The target is a macro domain-containing protein from Autobranchia, or possibly a single domain of it.

Target sequence: MTYRQVCGDLLHMTDVDAICHQVNCLTVKSHGLSRRIAEQFPWADIYSFRKPLGRRNLATMETRGTPGTIQTFEGETVPKVICLLSQWDYGKCGQSNRRISPYTDSKENRTLWFEQCLTLLGQTNFKYIAFPFKIGCGLAGGDWTTYRQLIKEFVKKYNKNAIVVVPLS

Starting minibinder: ESLRERANRFLREFQELYDADDKEGMKELVREFEKKSPELRKIFRRTMAALNSKNYDMAFRYVKAKMRDVR

This is the structural model for those sequences.
Amino acid sequence: MTYRQVCGDLLHMTDVDAICHQVNCLTVKSHGLSRRIAEQFPWADIYSFRKPLGRRNLATMETRGTPGTIQTFEGETVPKVICLLSQWDYGKCGQSNRRISPYTDSKENRTLWFEQCLTLLGQTNFKYIAFPFKIGCGLAGGDWTTYRQLIKEFVKKYNKNAIVVVPLS
Amino acid sequence: ESLRERANRFLREFQELYDADDKEGMKELVREFEKKSPELRKIFRRTMAALNSKNYDMAFRYVKAKMRDVR
Repeated sequence: MTYRQVCGDLLHMTDVDAICHQVNCLTVKSHGLSRRIAEQFPWADIYSFRKPLGRRNLATMETRGTPGTIQTFEGETVPKVICLLSQWDYGKCGQSNRRISPYTDSKENRTLWFEQCLTLLGQTNFKYIAFPFKIGCGLAGGDWTTYRQLIKEFVKKYNKNAIVVVPLS
Repeated sequence: ESLRERANRFLREFQELYDADDKEGMKELVREFEKKSPELRKIFRRTMAALNSKNYDMAFRYVKAKMRDVR
């Protein structure tokens, strides 16, 4: 079991079983890193499996994700792509203006959902998993100190190997 | 058979296979209908991608939602 930080490109990692990224549950459009993943691995574009409801970047209720779960995509080649559904809406916690939400999209709940995603990931047979540096901490507003500690605890608890990938540019 | 009628027939057959947990049957059905329905190819290819990733609930919810808008 190891925790390592390397410089590189998450989308071109070798010697890993899977790469992962945090995704929201609500939107039909990807952004940032998730857009790059959708372009490189279109079969793993979780947002493309969501049906638009009107014009507000919102999925129909029946095609939304569930917070605290993971979604695994297996392409024809490695790596596999794992979506961590650890935020309800796009953007920073507490800033959603959606009128109806079955979830409180707080910083605390996003952290809990991230930990739940790691629990599910720990129960998989993936041994070498690449994480983007500061996963969940950019536009989503998570705290990297907290998330990094959760990843380190995940490595120890499930005897996994985590590779945290810092982009070169 | 109209495109709407074909979509409705697909949904009925897919529902039966989903309810029976017939994973290979779902894939075979999608392949069959993709060949017959170039108008719906994108929908079927995404559905197959979900099935190949063992994401059966996502595949079911996606294809059901998309087929309801077929004209």

Every structure and every verdict on binding here comes from prediction, and none from measurement.

The first mutant, A50→I, is predicted to bind more weakly than the starting design. The binder's A50, on helix 3, rests against the target's F49, and with isoleucine there the model finds no convincing complex. The larger, branched side chain may be hard to accommodate in these surroundings.

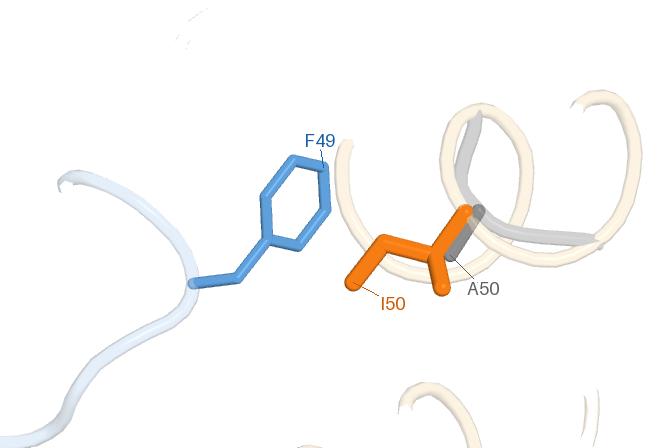
A50→I laid onto the earlier design's pose near target F49, with the old side chain gray, the new one orange and target residues blue. Dashes in these pictures mark polar contacts in a single prediction; the discussion ignores those that don't recur across predictions.

N52→F, also on helix 3, leaves predicted binding about the same. Asparagine only grazes the target's E74, while phenylalanine lies against it. The added contact brings no evident gain, so the starting design remains the running best.

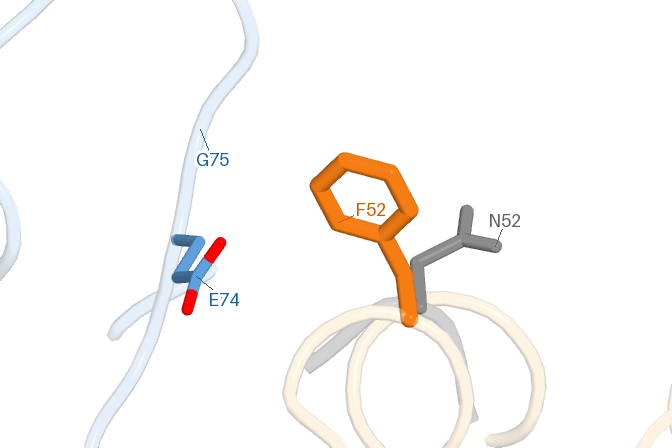
N52→F beside target E74 and G75.

R46→K/A50→L is disfavored by the calculation. On helix 3, R46 leans on the target's S48 and F49, and A50 on F49 too, but the mutant has no reliable placement. Either the shorter basic side chain or the added bulk at 50 could be responsible.

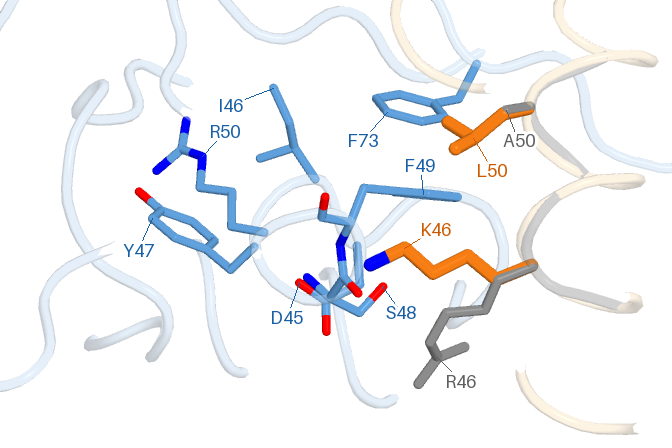
R46→K/A50→L laid onto the earlier design's pose, with target residues D45 through R50 and F73.

With K66→E, on helix 4, the binder is predicted to bind much more weakly. K66 lies against the target's K51, so a negative charge might seem a natural partner, yet no dependable complex emerges. The contacts do not explain this.

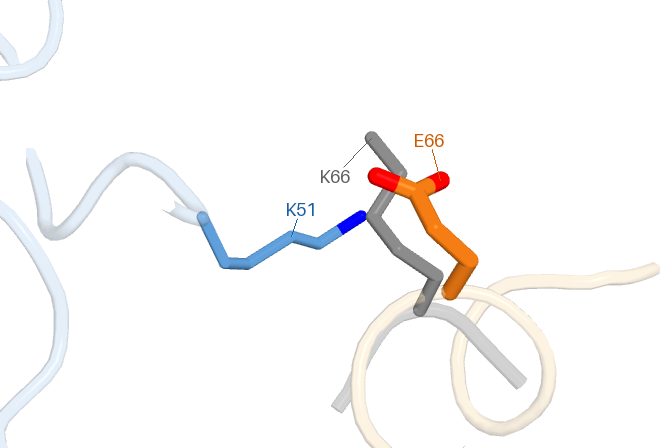
K66→E near target K51.

The calculation strongly disfavors N55→H/Y62→F. From the loop between helices 3 and 4, N55 hydrogen-bonds to the target's Q71 and the backbone of T72, while Y62 on helix 4 covers target F49. The mutant's position is uncertain. Histidine may miss the amide's bonding geometry, or tyrosine's hydroxyl may matter, and the pair cannot tell us which.

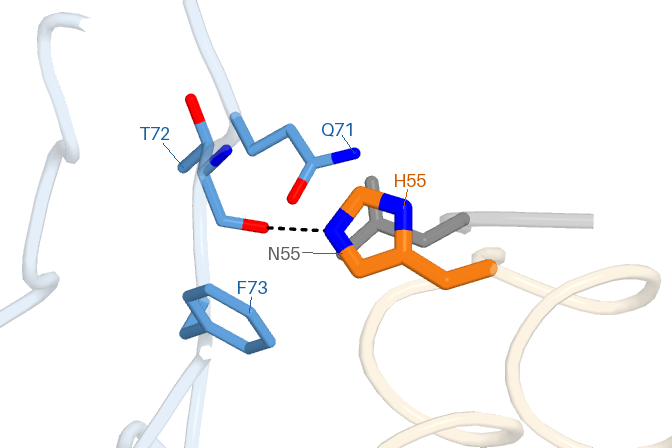
N55→H with target Q71, T72 and F73.

S53→Y/D69→S is also predicted to bind far more weakly. S53, on helix 3, tucks against the target's F73 and hydrogen-bonds to the backbone of E74. D69, on helix 4, forms a salt bridge with target K51. The mutant does not dock convincingly, perhaps because tyrosine crowds the serine's spot, because the charge pair is gone, or both.

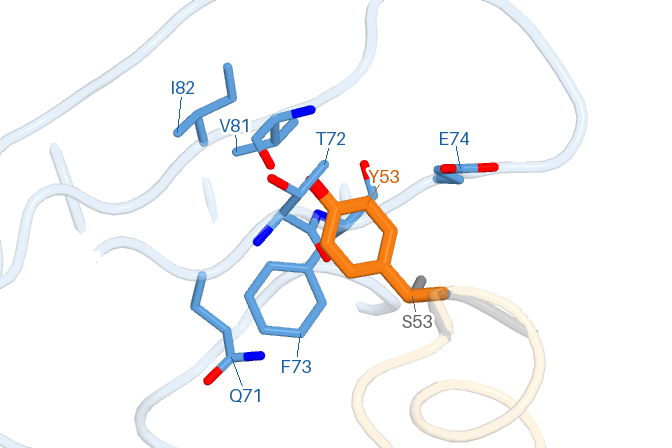
S53→Y laid onto the earlier design's pose, with target Q71 through E74, V81 and I82.

A49→W is strongly favored by the calculation and becomes the running best. The binder's A49, on helix 3, hardly reaches the target's F49, whereas tryptophan extends to P42 and W43 in a target loop. Proline and aromatic rings make good partners for an indole, so the gain probably comes from covering nonpolar surface that alanine leaves unused.

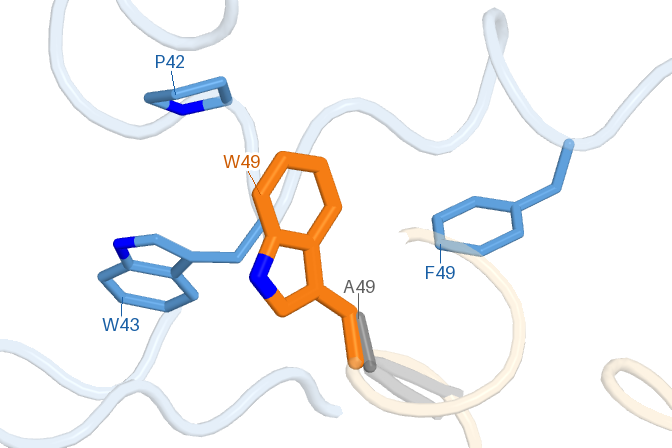
A49→W with target P42, W43 and F49.

Added to the W49 design, A50→I/N52→F is predicted to bind much more weakly. In the running best, A50 still meets the target's F49 and N52 has no consistent partner. The mutant loses any clear binding position. The earlier single substitutions make isoleucine the likelier cause.

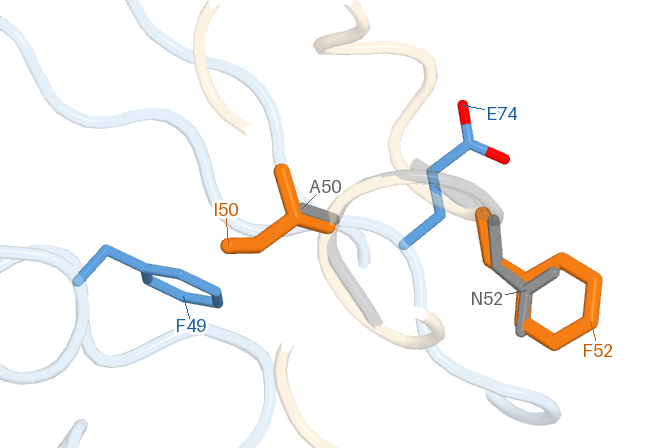
A50→I/N52→F laid onto the earlier design's pose, near target F49 and E74.

R61→D, on helix 4, is disfavored. In the running best, R61 hydrogen-bonds to the backbone of the target's E62, a residue that aspartate only brushes. The short side chain loses that bond, and its negative charge probably sits poorly near a glutamate.

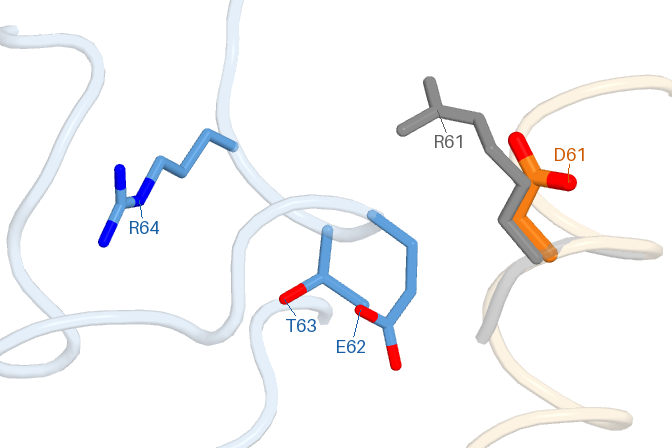
R61→D with target E62, T63 and R64.

Predicted binding falls sharply with M58→L/Y62→Q. Both positions are on helix 4, where M58 nestles among the target's F49, Q71 and F73, and Y62 lies on F49. The model cannot place the mutant with any assurance. Leucine is branched and less adaptable than methionine, and glutamine has no aromatic face, so either could spoil the nonpolar fit.

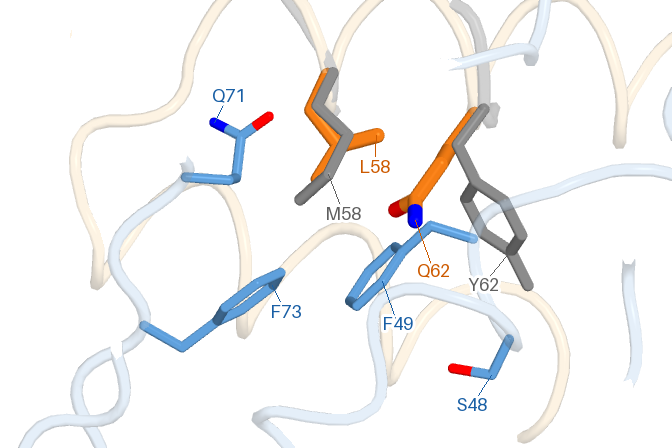
M58→L/Y62→Q laid onto the earlier design's pose, with target S48, F49, Q71 and F73.

N52→F alone, now on the W49 design, makes no real difference to the prediction and is not kept. Asparagine has no lasting contact, while phenylalanine spreads across the target's E74, G75 and E76. This acidic, polar stretch seems to offer a ring little reward.

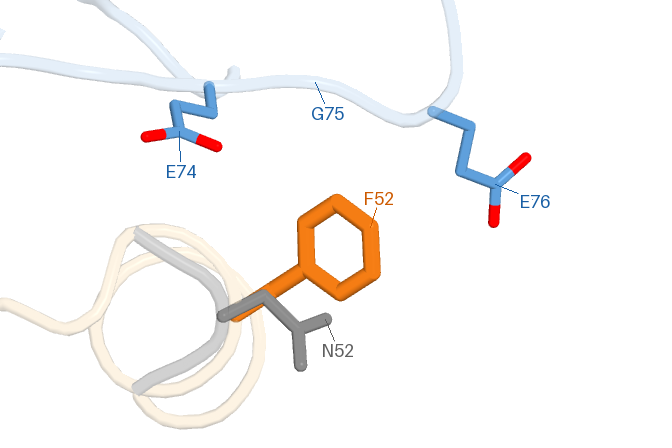
N52→F with target E74, G75 and E76.

R46→K/N52→F is predicted to bind more weakly than the running best. Lysine touches and hydrogen-bonds to the target's S48 just as arginine does, and F52 again lies along target E74 to E76. Since N52→F alone is neutral, the lysine appears to carry the cost here, though the contacts do not show why.

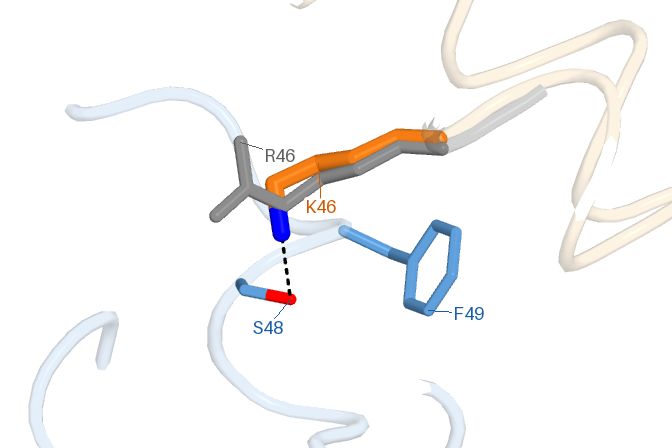
R46→K with target S48 and F49.

On the W49 design, A50→I by itself is heavily disfavored. Alanine's contact with the target's F49 again gives way to a complex the model cannot settle. Adding W49 has evidently not been enough to accommodate isoleucine next door.

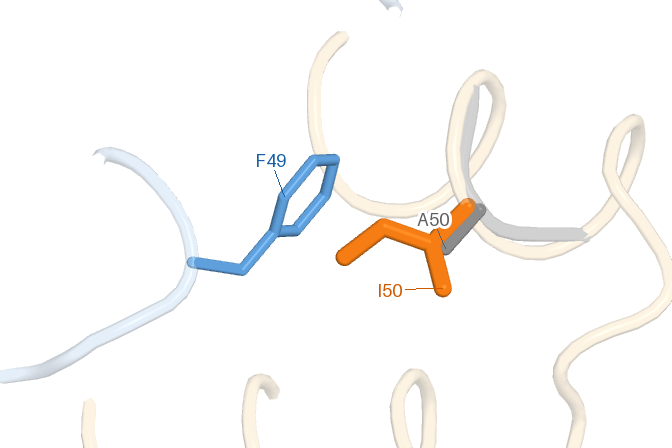
A50→I laid onto the earlier design's pose, near target F49.

A50→I/K66→M is predicted to bind more tightly and becomes the running best, with W49 retained. I50 now sits against the target's F49, and M66 lies along target K51, where K66 had no stable contact in the W49 design. The binder's W49 also reaches target F49, while R46 gives up its hydrogen bond to target S48.

Since isoleucine alone is so costly, methionine makes the difference in this pairing. It may suit the hydrocarbon stem of K51 better than a charged side chain does, which would also fit the result for K66→E. K66→M is not tested alone, so whether I50 adds anything is unknown.

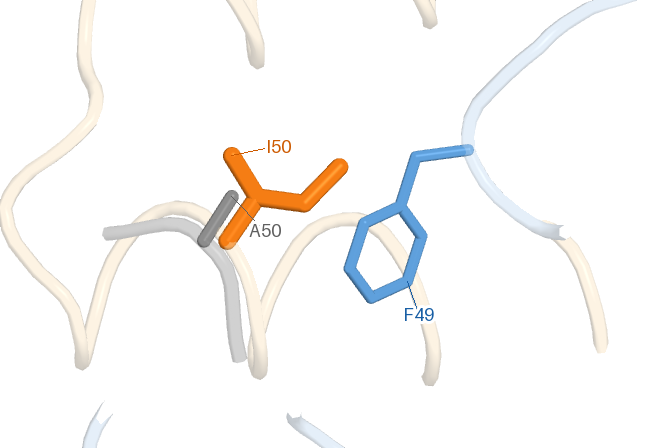
A50→I beside target F49.

Against this new running best, R46→K/N52→F is neither favored nor disfavored, and it is not carried forward. R46 rests on the target's F49, and lysine keeps that contact while also touching S48 and hydrogen-bonding to its backbone. F52 covers target E74 to E76, where asparagine only skims E74. The same pair was disfavored earlier, so its effect seems to depend on the rest of the binder.

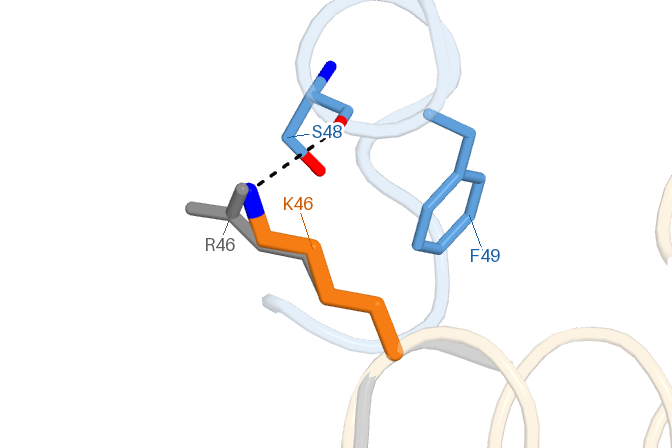
R46→K with target S48 and F49.

N55→Q is predicted to bind far more weakly. Glutamine keeps the hydrogen bond to the backbone of the target's T72 but loses the one to Q71. The amide is the same and the side chain is just one carbon longer, which suggests that this loop position needs asparagine's exact reach.

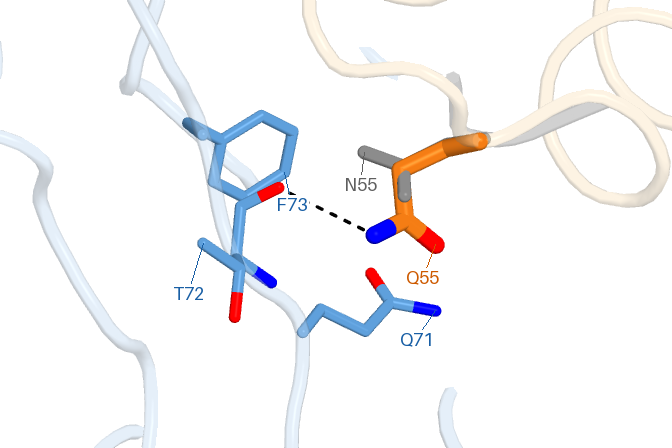
N55→Q with target Q71, T72 and F73.

The best design overall carries A49→W/A50→I/K66→M. It is strongly favored over the start by the calculation, and its interface is modelled with confidence.

Final minibinder: ESLRERANRFLREFQELYDADDKEGMKELVREFEKKSPELRKIFRRTMWILNSKNYDMAFRYVKAMMRDVR

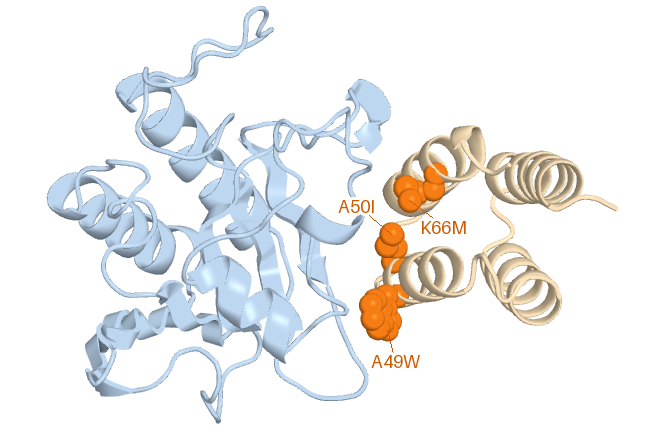
The whole final complex, with the target pale blue, the binder pale orange and the side chains that differ from the start as orange spheres.

The predictions favor a binder that surrounds the target's F49 with nonpolar surface, supplied here by W49, I50, M58, Y62 and the long side chain of R46. M58 also reaches target I46, Q71 and F73. The clearest gain comes from a large aromatic at binder position 49 that extends to target P42 and W43. At position 50, alanine works without M66, while isoleucine is favored only alongside it.

Around that center, the predictions favor precise polar contacts: asparagine at 55 for target Q71 and T72, and arginine at 61 for the backbone of target E62. The best design also keeps a small serine at 53 for the backbone of target E74, and pairs R68 with target E62, although R68 lies near the like charge of K51. That target lysine is met by A65, by nonpolar M66 and by a salt bridge from D69.

The calculation argues against acidic residues at binder positions 61 and 66, a longer amide at 55, and extra bulk at 50 on its own. Changes at 53, 58, 62 and 69 are disfavored in pairs, so their individual roles are less certain. Phenylalanine at 52 adds contact with the target's acidic loop but no predicted affinity, and lysine at 46 shows no advantage over arginine.